A binder for this site on a class I SAM-dependent methyltransferase from Actinomycetota faces a problem of mixed chemistry. The target's strands and loops place arginines, glutamates and hydrophobic side chains close together, and covering one kind means accommodating the others.

Target sequence: MQPGNHAEAPAQAPTASYRDSGTVEAWNERYATRGMVWGTDPNRFLADYATGLTPRRVLDLGCGQGRNAVWLATQGHRVTGIDLSPVAIEQARRLAVDHAVEVLFEVANVVEEWMPPPGAFDLVVLSYLQLAPHDRRVAHAKAAESVAPGGTVWLIAHHSDNITDGFAGPQYPEVLFDEKALAADFGELELLRNEKVFRDVEGEDGVVRVAHDILLVATKPAVPDG

Starting nanobody (VHH): EVQLVESGGGTVQPGGSLRLSCEVSGTISDTYFAGWDRQAPGKQRELVATIASNGEITYADSVKGRFAISRDKDKNTVYLEMNNLKPEDTAVYYCDVESIDERTPQLIHSWGQGTQVTVSS

In silico complex, binder last:
Amino acid sequence: MQPGNHAEAPAQAPTASYRDSGTVEAWNERYATRGMVWGTDPNRFLADYATGLTPRRVLDLGCGQGRNAVWLATQGHRVTGIDLSPVAIEQARRLAVDHAVEVLFEVANVVEEWMPPPGAFDLVVLSYLQLAPHDRRVAHAKAAESVAPGGTVWLIAHHSDNITDGFAGPQYPEVLFDEKALAADFGELELLRNEKVFRDVEGEDGVVRVAHDILLVATKPAVPDG
Amino acid sequence: EVQLVESGGGTVQPGGSLRLSCEVSGTISDTYFAGWDRQAPGKQRELVATIASNGEITYADSVKGRFAISRDKDKNTVYLEMNNLKPEDTAVYYCDVESIDERTPQLIHSWGQGTQVTVSS
């Protein structure tokens, strides 16, 4: 859930504010002025999926302030987190220290200069990495490249229906997506789940409303041997 | 660049022990993971043990209590003590290091060439 969007504003037409909301400077400002924008607990759907997994090499792509990355590390995983915001990464490093875990954090722009080692991770997590279609396809391709044979891409994001039928989240249609977009982006993987899920969100008025998210769980085929 | 040289593999009877070594050369950041993977014939590579730069250790459930990972910082070497070996431990064992290149914001993941461990009755 995005703290700056839930409960406050009605949907607005996509404008220059989309450009501003996606820049390093815009994200740094949000993180610097709002504290832990996403809270410190993991995403609920991620926790449901990952609780009880044996230790894995995990990549948190677009990790932000580190709530998911640090939680995964407390579960015994080897975690690397990548985000474009140096402010968020510094906050993520402090969060890791507070929980007495080690996470490798790197400031890098996933869409541009960052290049993962191919096949280096058993689990690749994308949590609310909301990008316009061209940049989205780049990030999703790098995620697919970085997952090992037999490994998993796990993705949670705001569904395109959230702007009209849901609550909170980005109000710019071009950074929302649906099952069809994800099936195209991850066409070389086996899709185990690619579906809308629902998340309860309490507004500032105390009323619980429902956000529409999209959940993808996809696996890279294992090395064939018969 | 980081280079890894594994040694210590071999053939042993069930219940036996082996010690794997991985010499790490090159420059890595102060924050890294080092560890061991294995790949049995026809199986996917799996994470066996990890030691973090802060000393934190994790194991796969299948080896917990039988294997012990350790590090000698003076020799820049990572060890895997394998005890009570079973036929299902038969695999090529790979040392690996994950770190971030200090000169560029790039993730480095280096693998050794592997050392064979065979547990046969």
């Amino acid at each position: 859930m995005q703290p700056g969007n839930h409960a406050e504003a009605p949907a607005q037409a996509p404008t220059a504010s989309y450009r501003d909301s996606g820049t390093v400077e815009a994200w740094n400002e949000r993180y610097a002025t709002r504290g832990m924008v996403w809270g410190t607990d993991p995403n609920r759907f991620l926790a449901d999926y990952a609780t009880g997994l044996t230790p894995r090499r995990v990549l948190d792509l677009g990790c932000g302030q580190g709530r998911n990355a640090v939680w995964l590390a407390t579960q015994g995983h080897r975690v690397t987190g990548i985000d474009l915001s140096p402010v968020a990464i510094e906050q993520a490093r402090r969060l890791a220290v507070d929980h007495a875990v080690e996470v490798l954090f790197e400031v890098a722009n996933v869409v541009e200069e960052w290049m993962p080692p191919p096949g280096a991770f058993d689990l690749v997590v994308l949590s609310y990495l909301q990008l316009a279609p061209h940049d989205r396809r780049v990030a999703h391709a790098k995620a697919a490249e970085s997952v090992a044979p037999g490994g998993t891409v796990w993705l949670i994001a705001h569904h395109s229906d959230n702007i009209t039928d849901g609550f909170a989240g980005p109000q710019y249609p071009e950074v929302l997506f649906d099952e069809k977009a994800l099936a195209a982006d991850f066409g070389e993987l086996e899709l185990l789940r690619n579906e809308k899920v629902f998340r309860d969100v309490e507004g500032e008025d105390g009323v619980v409303r429902v956000a529409h998210d999209i959940l993808l769980v996809a696996t890279k085929p294992a090395v064939p041997d018969g | 660049e980081v280079q890894l040289v594994e040694s210590g593999g071999g053939t042993v009877q069930p219940g036996g022990s082996l010690r794997l070594s991985c010499e790490v050369s090159g420059t890595i950041s102060d924050t890294y993971f080092a560890g061991w993977d294995r790949q049995a014939p026809g199986k996917q590579r799996e994470l066996v043990a990890t030691i973090a730069s802060n000393g934190e250790i994790t194991y796969a459930d299948s080896v917990k209590g039988r294997f012990a990972i350790s590090r000698d910082k003076d020799k820049n070497t990572v060890y895997l003590e394998m005890n009570n070996l079973k036929p299902e431990d038969t695999a090529v064992y790979y040392c690996d290091v994950e770190s971030i290149d200090e000169r560029t914001p790039q993730l480095i993941h280096s693998w050794g060439q592997g050392t064979q461990v065979t547990v046969s009755s």

All interfaces here are modelled, and their evaluation yields predicted, not measured, effects on binding. Numbering is sequential along each chain and follows no antibody scheme.

## Variant 1: p.Phe33Tyr

The CDR1 mutation p.Phe33Tyr is predicted to impair binding relative to the starting design. Binder Phe33 rests against target Arg78 and Leu104, whereas the tyrosine variant cannot be placed reliably. The added hydroxyl may lack room or a partner. The starting design remains the current lead.

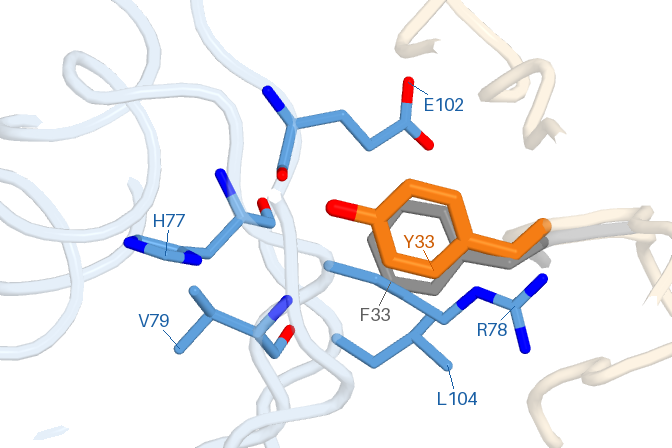
The p.Phe33Tyr variant is laid onto the earlier pose, with the old side chain gray, the new one orange and target residues, including Arg78 and Leu104, blue. In every panel, a dashed line is a polar contact in that particular model; some don't hold up in repeat predictions, and the text doesn't count them.

## Variant 2: p.Tyr32Ile

With p.Tyr32Ile, also in CDR1, computed binding goes down sharply. Binder Tyr32 only grazes target Leu104, so its contacts do not explain why the variant lacks a dependable pose. The ring may support the loop's shape, and it is retained.

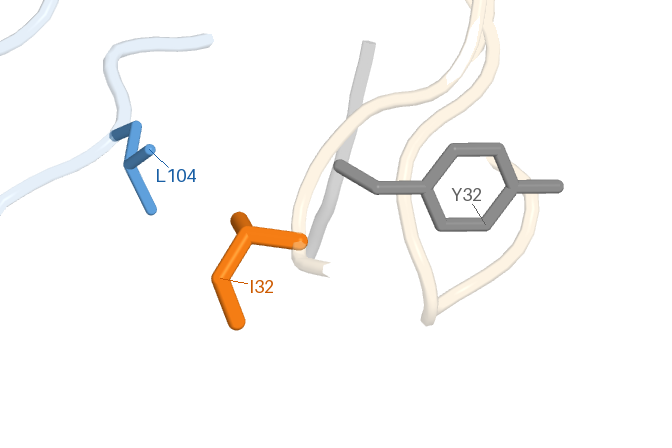
The p.Tyr32Ile mutation is shown beside target Leu104.

## Variant 3: p.Glu98Leu

In CDR3, p.Glu98Leu is predicted to be beneficial. Leucine gives up glutamate's hydrogen bond to target Thr80 but still lies against Leu104 and Phe121, where a nonpolar side chain is plausibly easier to bury than an unpaired charge. Elsewhere, binder Gln106 gains hydrogen bonds to the target backbone at Glu113 and Met115, while binder Thr50 loses its bond to target Arg78. This variant becomes the current lead.

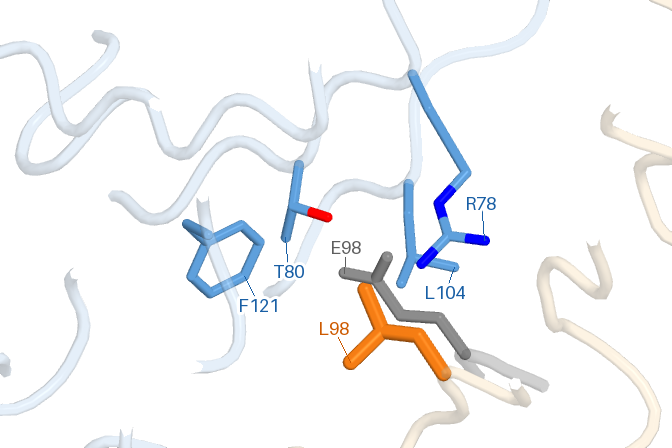
Target Arg78, Thr80, Leu104 and Phe121 are drawn around p.Glu98Leu.

## Variant 4: p.Gln106Arg

Computed binding goes down with p.Gln106Arg in CDR3. Glutamine bonds to the backbone of target Glu113 and Met115 and lies against Trp114 and Met115, but arginine merely brushes target Glu106 and Met115. Binder Pro105 also loses contact with target Ala108 and Glu113. The longer side chain seems a poorer match for this backbone, so glutamine stays.

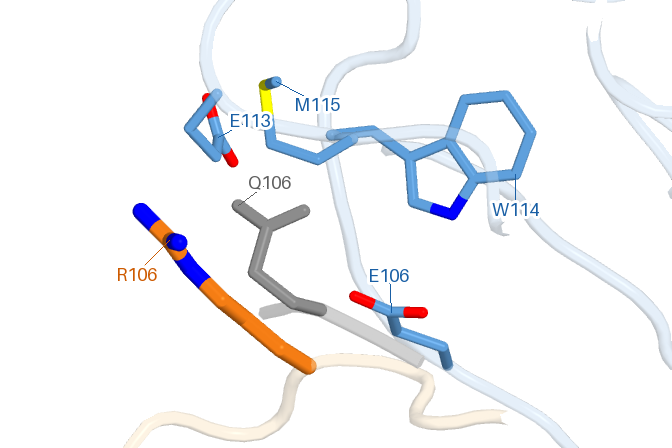
The p.Gln106Arg mutation appears with target Glu106, Glu113, Trp114 and Met115.

## Variant 5: p.Leu107Glu

The CDR3 mutation p.Leu107Glu is predicted to be strongly deleterious. Leucine covers target Thr80 and Pro117, and with glutamate no convincing complex emerges. Burying a carboxylate on this largely nonpolar patch is probably costly. The current lead is unchanged.

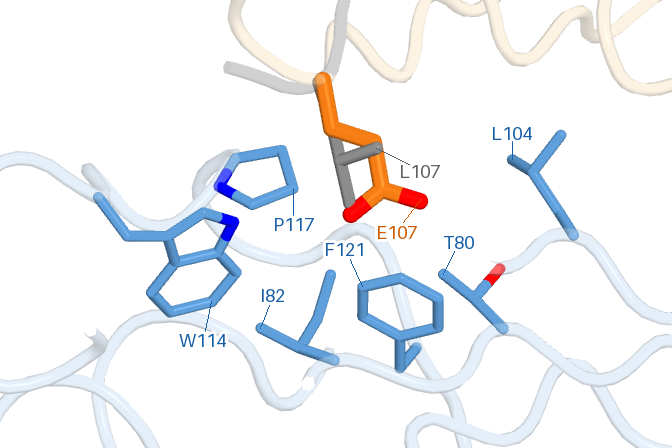
The p.Leu107Glu variant is overlaid on the earlier pose near target Thr80, Pro117 and Phe121.

## Variant 6: p.Asp96Glu, p.Gln106Met, p.His109Val

Together, the CDR3 mutations p.Asp96Glu, p.Gln106Met and p.His109Val are predicted to impair binding severely. In the current lead, Asp96 forms salt bridges with target Arg57 and Arg78, Gln106 bonds to the target backbone, and His109 touches target Ala120. The variant has no trustworthy pose and is dropped. A displaced carboxylate or a missing amide could contribute, but the effects cannot be separated.

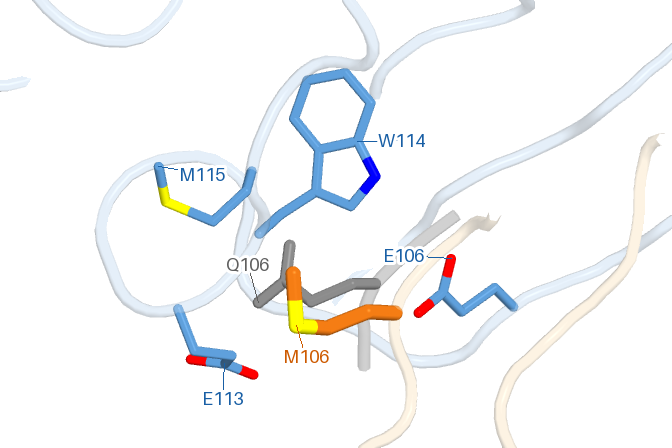
The p.Gln106Met mutation is shown with target Glu113, Trp114 and Met115.

## Variant 7: p.Ser53His

In CDR2, p.Ser53His is predicted to be harmful. Serine hydrogen-bonds to target Glu102, whereas histidine only leans on it. Binder Gln106 gains a backbone hydrogen bond with target Glu106, but binder Pro105 leaves target Ala108 and Glu113. A small hydroxyl appears to suit the carboxylate better, and serine is kept.

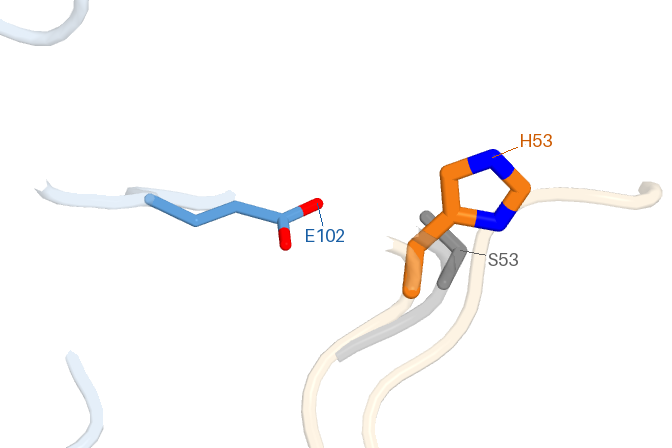
Target Glu102 is drawn beside p.Ser53His.

## Variant 8: p.Ala52Pro

Computed binding goes down steeply with p.Ala52Pro in CDR2. Alanine sits against target Glu102, and the proline variant finds no reliable placement. Proline restricts the backbone and removes its amide hydrogen, which may distort the loop. Alanine stays.

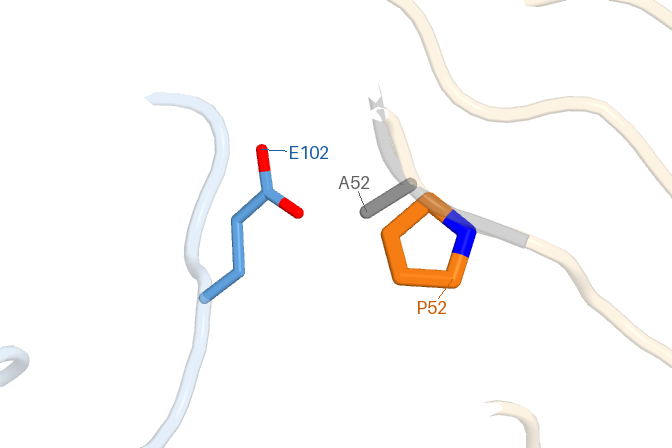
The p.Ala52Pro mutation appears next to target Glu102.

## Variant 9: p.Ser53Ala, p.Asp96Leu, p.Ile100Glu

Combining p.Ser53Ala in CDR2 with p.Asp96Leu and p.Ile100Glu in CDR3 is predicted to be highly deleterious. These remove, respectively, the hydroxyl bonded to target Glu102, the charge paired with target Arg57 and Arg78, and a nonpolar neighbor of target Leu104. Any of them might account for the uncertain pose, and none is carried forward.

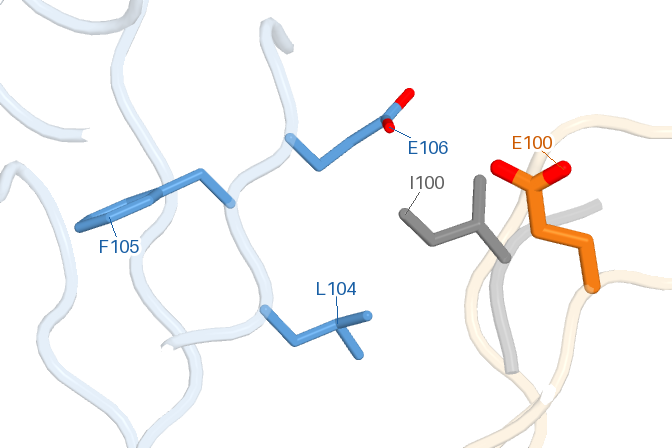
The p.Ile100Glu mutation is superimposed on the earlier pose beside target Leu104, Phe105 and Glu106.

## Variant 10: p.Glu56Arg

With p.Glu56Arg in CDR2, computed binding goes up greatly. Glutamate contacts target Val101 and bonds to the backbone of Glu102, but sits near that residue's negative charge. Arginine instead bonds to the backbone of target Ala100 and lies along Ala100 and Val101, while binder Ala60 gains contact with target Pro55. No salt bridge appears, so relief of repulsion is a likely contributor. This variant becomes the current lead.

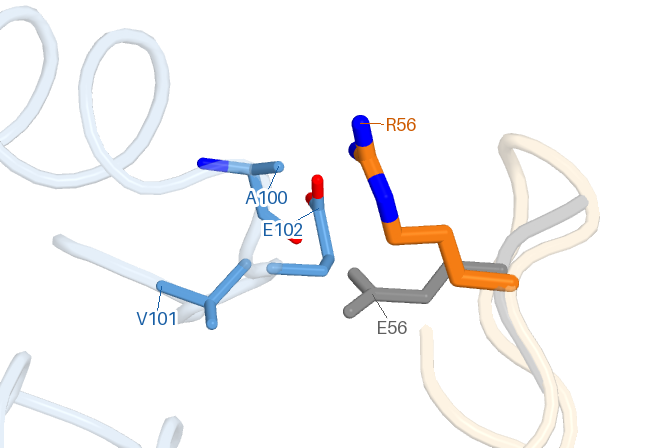
Target Ala100, Val101 and Glu102 are shown with p.Glu56Arg.

## Variant 11: p.Arg56Ser, p.Asp96Tyr, p.Gln106Arg

The combination of p.Arg56Ser, p.Asp96Tyr and p.Gln106Arg, spanning CDR2 and CDR3, is predicted to be very harmful. It replaces side chains that bond to the target backbone at Ala100, Glu113 and Met115, along with the acid facing target Arg57 and Arg78. No credible pose results, and the current lead stands. Although p.Gln106Arg is unfavorable alone in variant 4, its share here is unknown.

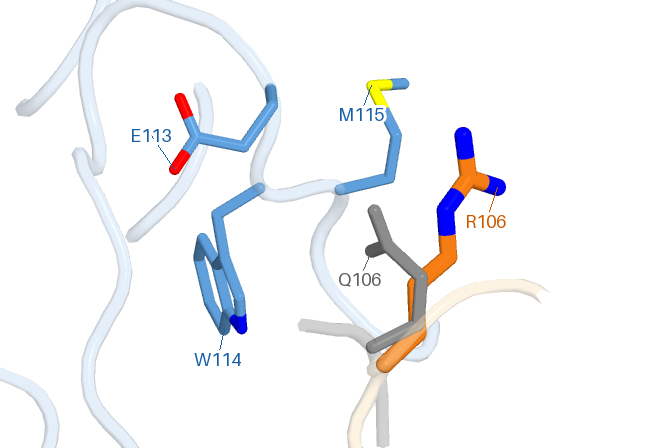
The p.Gln106Arg mutation is laid onto the earlier pose near target Glu113, Trp114 and Met115.

## Variant 12: p.Leu98Glu, p.Leu107Tyr, p.Ile108Val

Jointly, p.Leu98Glu, p.Leu107Tyr and p.Ile108Val in CDR3 are predicted to improve binding. Binder position 98 trades contact with target Leu104 and Phe121 for salt bridges to Arg57 and Arg78, which the starting glutamate lacks. Binder Tyr107 keeps leucine's contacts with target Pro117 and Phe121, leaves Thr80, and reaches Leu104 and Ala120. Neither side chain at binder position 108 makes steady contact.

Elsewhere, binder Arg45 pairs with target Asp122 but nears the like charge of Arg57, and CDR2 loses hydrogen bonds from Asn54 and Arg56. Tyrosine may cover the hydrophobic patch while glutamate serves the arginines, though no mutation can be credited alone. All three enter the current lead.

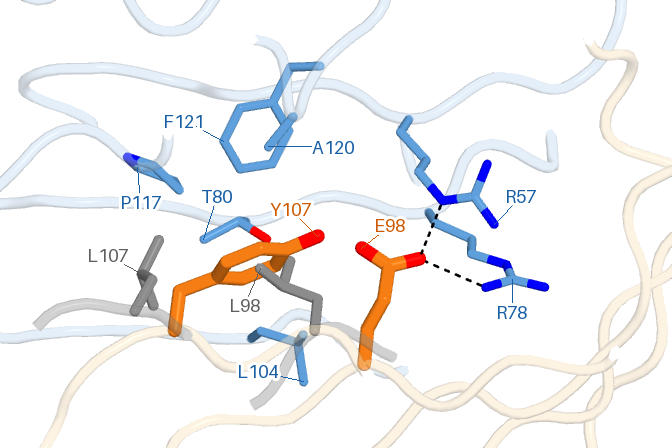
The p.Leu107Tyr and p.Leu98Glu mutations appear with target Arg57, Arg78, Leu104, Pro117 and Phe121.

## Variant 13: p.Phe33Tyr

In this background, p.Phe33Tyr is predicted to impair binding greatly. The CDR1 phenylalanine now touches target Glu102 as well as Arg78 and Leu104, and tyrosine again leaves the pose unresolved. These surroundings may be too snug for a hydroxyl, and the mutation is discarded.

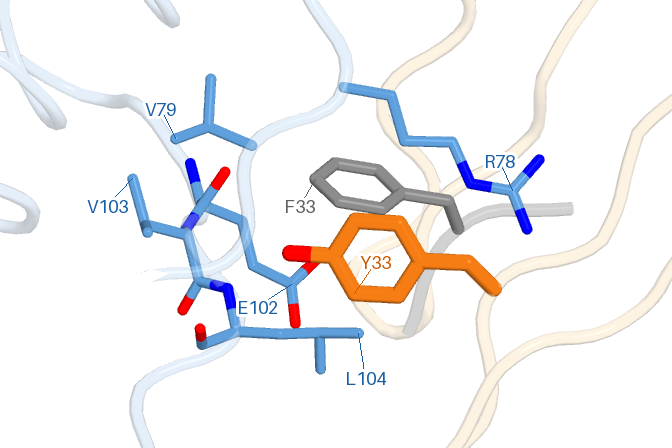
Target Arg78, Glu102 and Leu104 are drawn around p.Phe33Tyr.

## Variant 14: p.Phe33Trp

Computed binding goes down markedly with p.Phe33Trp. Tryptophan keeps contact with target Arg78, hydrogen-bonds to Glu102 and reaches Val103, but loses Leu104. Binder Thr31 also parts from target Glu102 and Leu104. The larger ring seems to disturb CDR1 packing more than the new bonding repays, so phenylalanine stays.

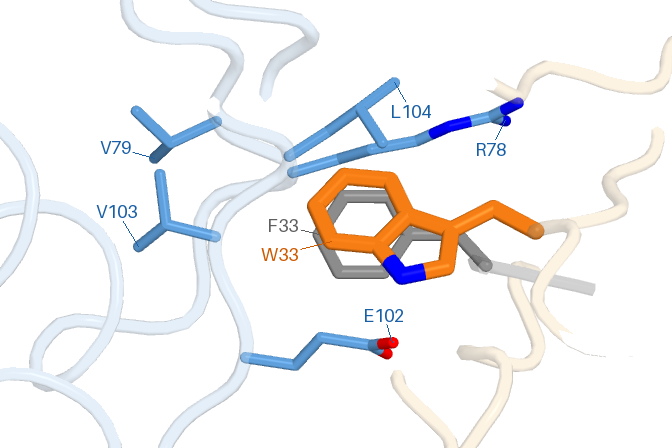
The p.Phe33Trp mutation is shown among target Arg78, Glu102, Val103 and Leu104.

## Variant 15: p.Phe33Gln

The mutation p.Phe33Gln is predicted to be strongly deleterious. A flexible polar amide probably cannot replace the flat ring against target Arg78, Glu102 and Leu104, and no well-defined complex is obtained. The current lead is retained.

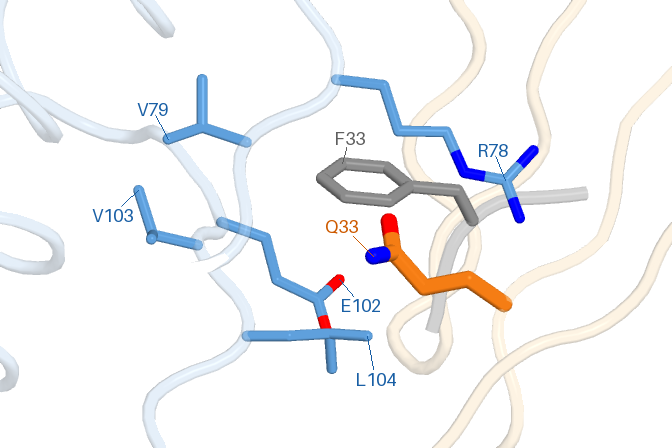
The p.Phe33Gln mutation appears beside target Arg78, Glu102 and Leu104.

## Variant 16: p.Tyr107Met

In CDR3, p.Tyr107Met is predicted to be very harmful. Methionine touches target Thr80, Pro117 and Phe121, much as leucine does, but misses Leu104 and Ala120. Binder Thr31 loses its packing too, although CDR2 regains hydrogen bonds. Tyrosine's broad ring appears to cover this patch better, and it is kept.

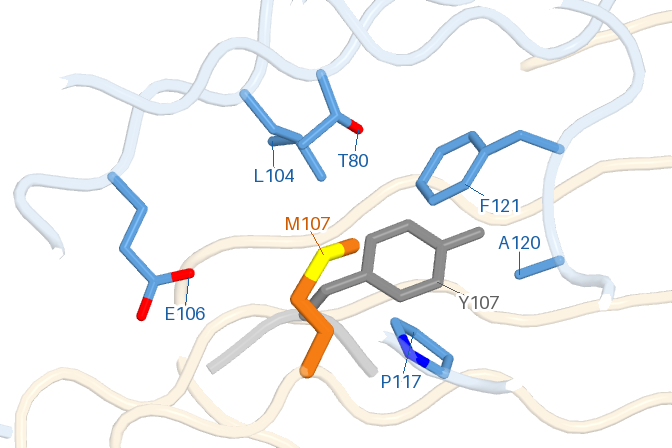
Target Thr80, Leu104, Pro117, Ala120 and Phe121 are drawn with p.Tyr107Met.

## What the predictions favor

The best design is variant 12, with predicted binding far better than the start. It carries p.Glu56Arg, p.Leu107Tyr and p.Ile108Val, and position 98 is glutamate again.

Final sequence: EVQLVESGGGTVQPGGSLRLSCEVSGTISDTYFAGWDRQAPGKQRELVATIASNGRITYADSVKGRFAISRDKDKNTVYLEMNNLKPEDTAVYYCDVESIDERTPQYVHSWGQGTQVTVSS

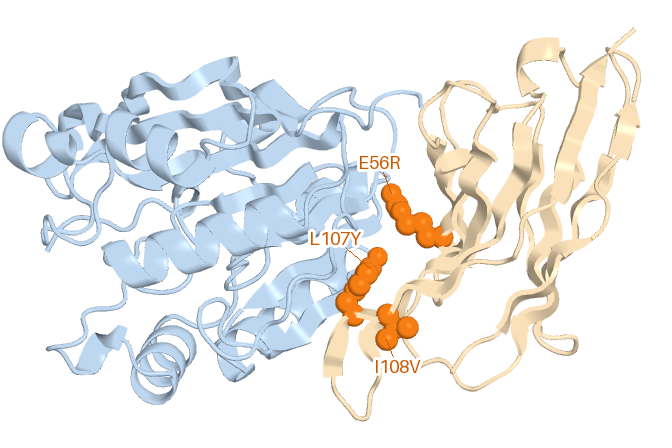
The whole final complex shows the target in pale blue and the binder in pale orange, with side chains that differ from the start as orange spheres.

The predictions favor aromatic cover around target Leu104: phenylalanine at binder position 33, and tyrosine at 107 extending over target Pro117, Ala120 and Phe121. Target Arg57 and Arg78 are met by a cluster of binder acids, Asp37, Asp96 and Glu98, although the contributions of the aspartates are never isolated. Position 98 appears to depend on context, with leucine preferred when glutamate has no charged partner.

Near target Glu102, the models favor small binder residues, Ala52 and Ser53, and arginine over glutamate at binder position 56. They also favor keeping binder Tyr32 and Gln106, though neither makes steady contact in the final interface. They disfavor a larger or more polar side chain at binder position 33, proline at 52, and an acid or methionine in place of the ring at 107.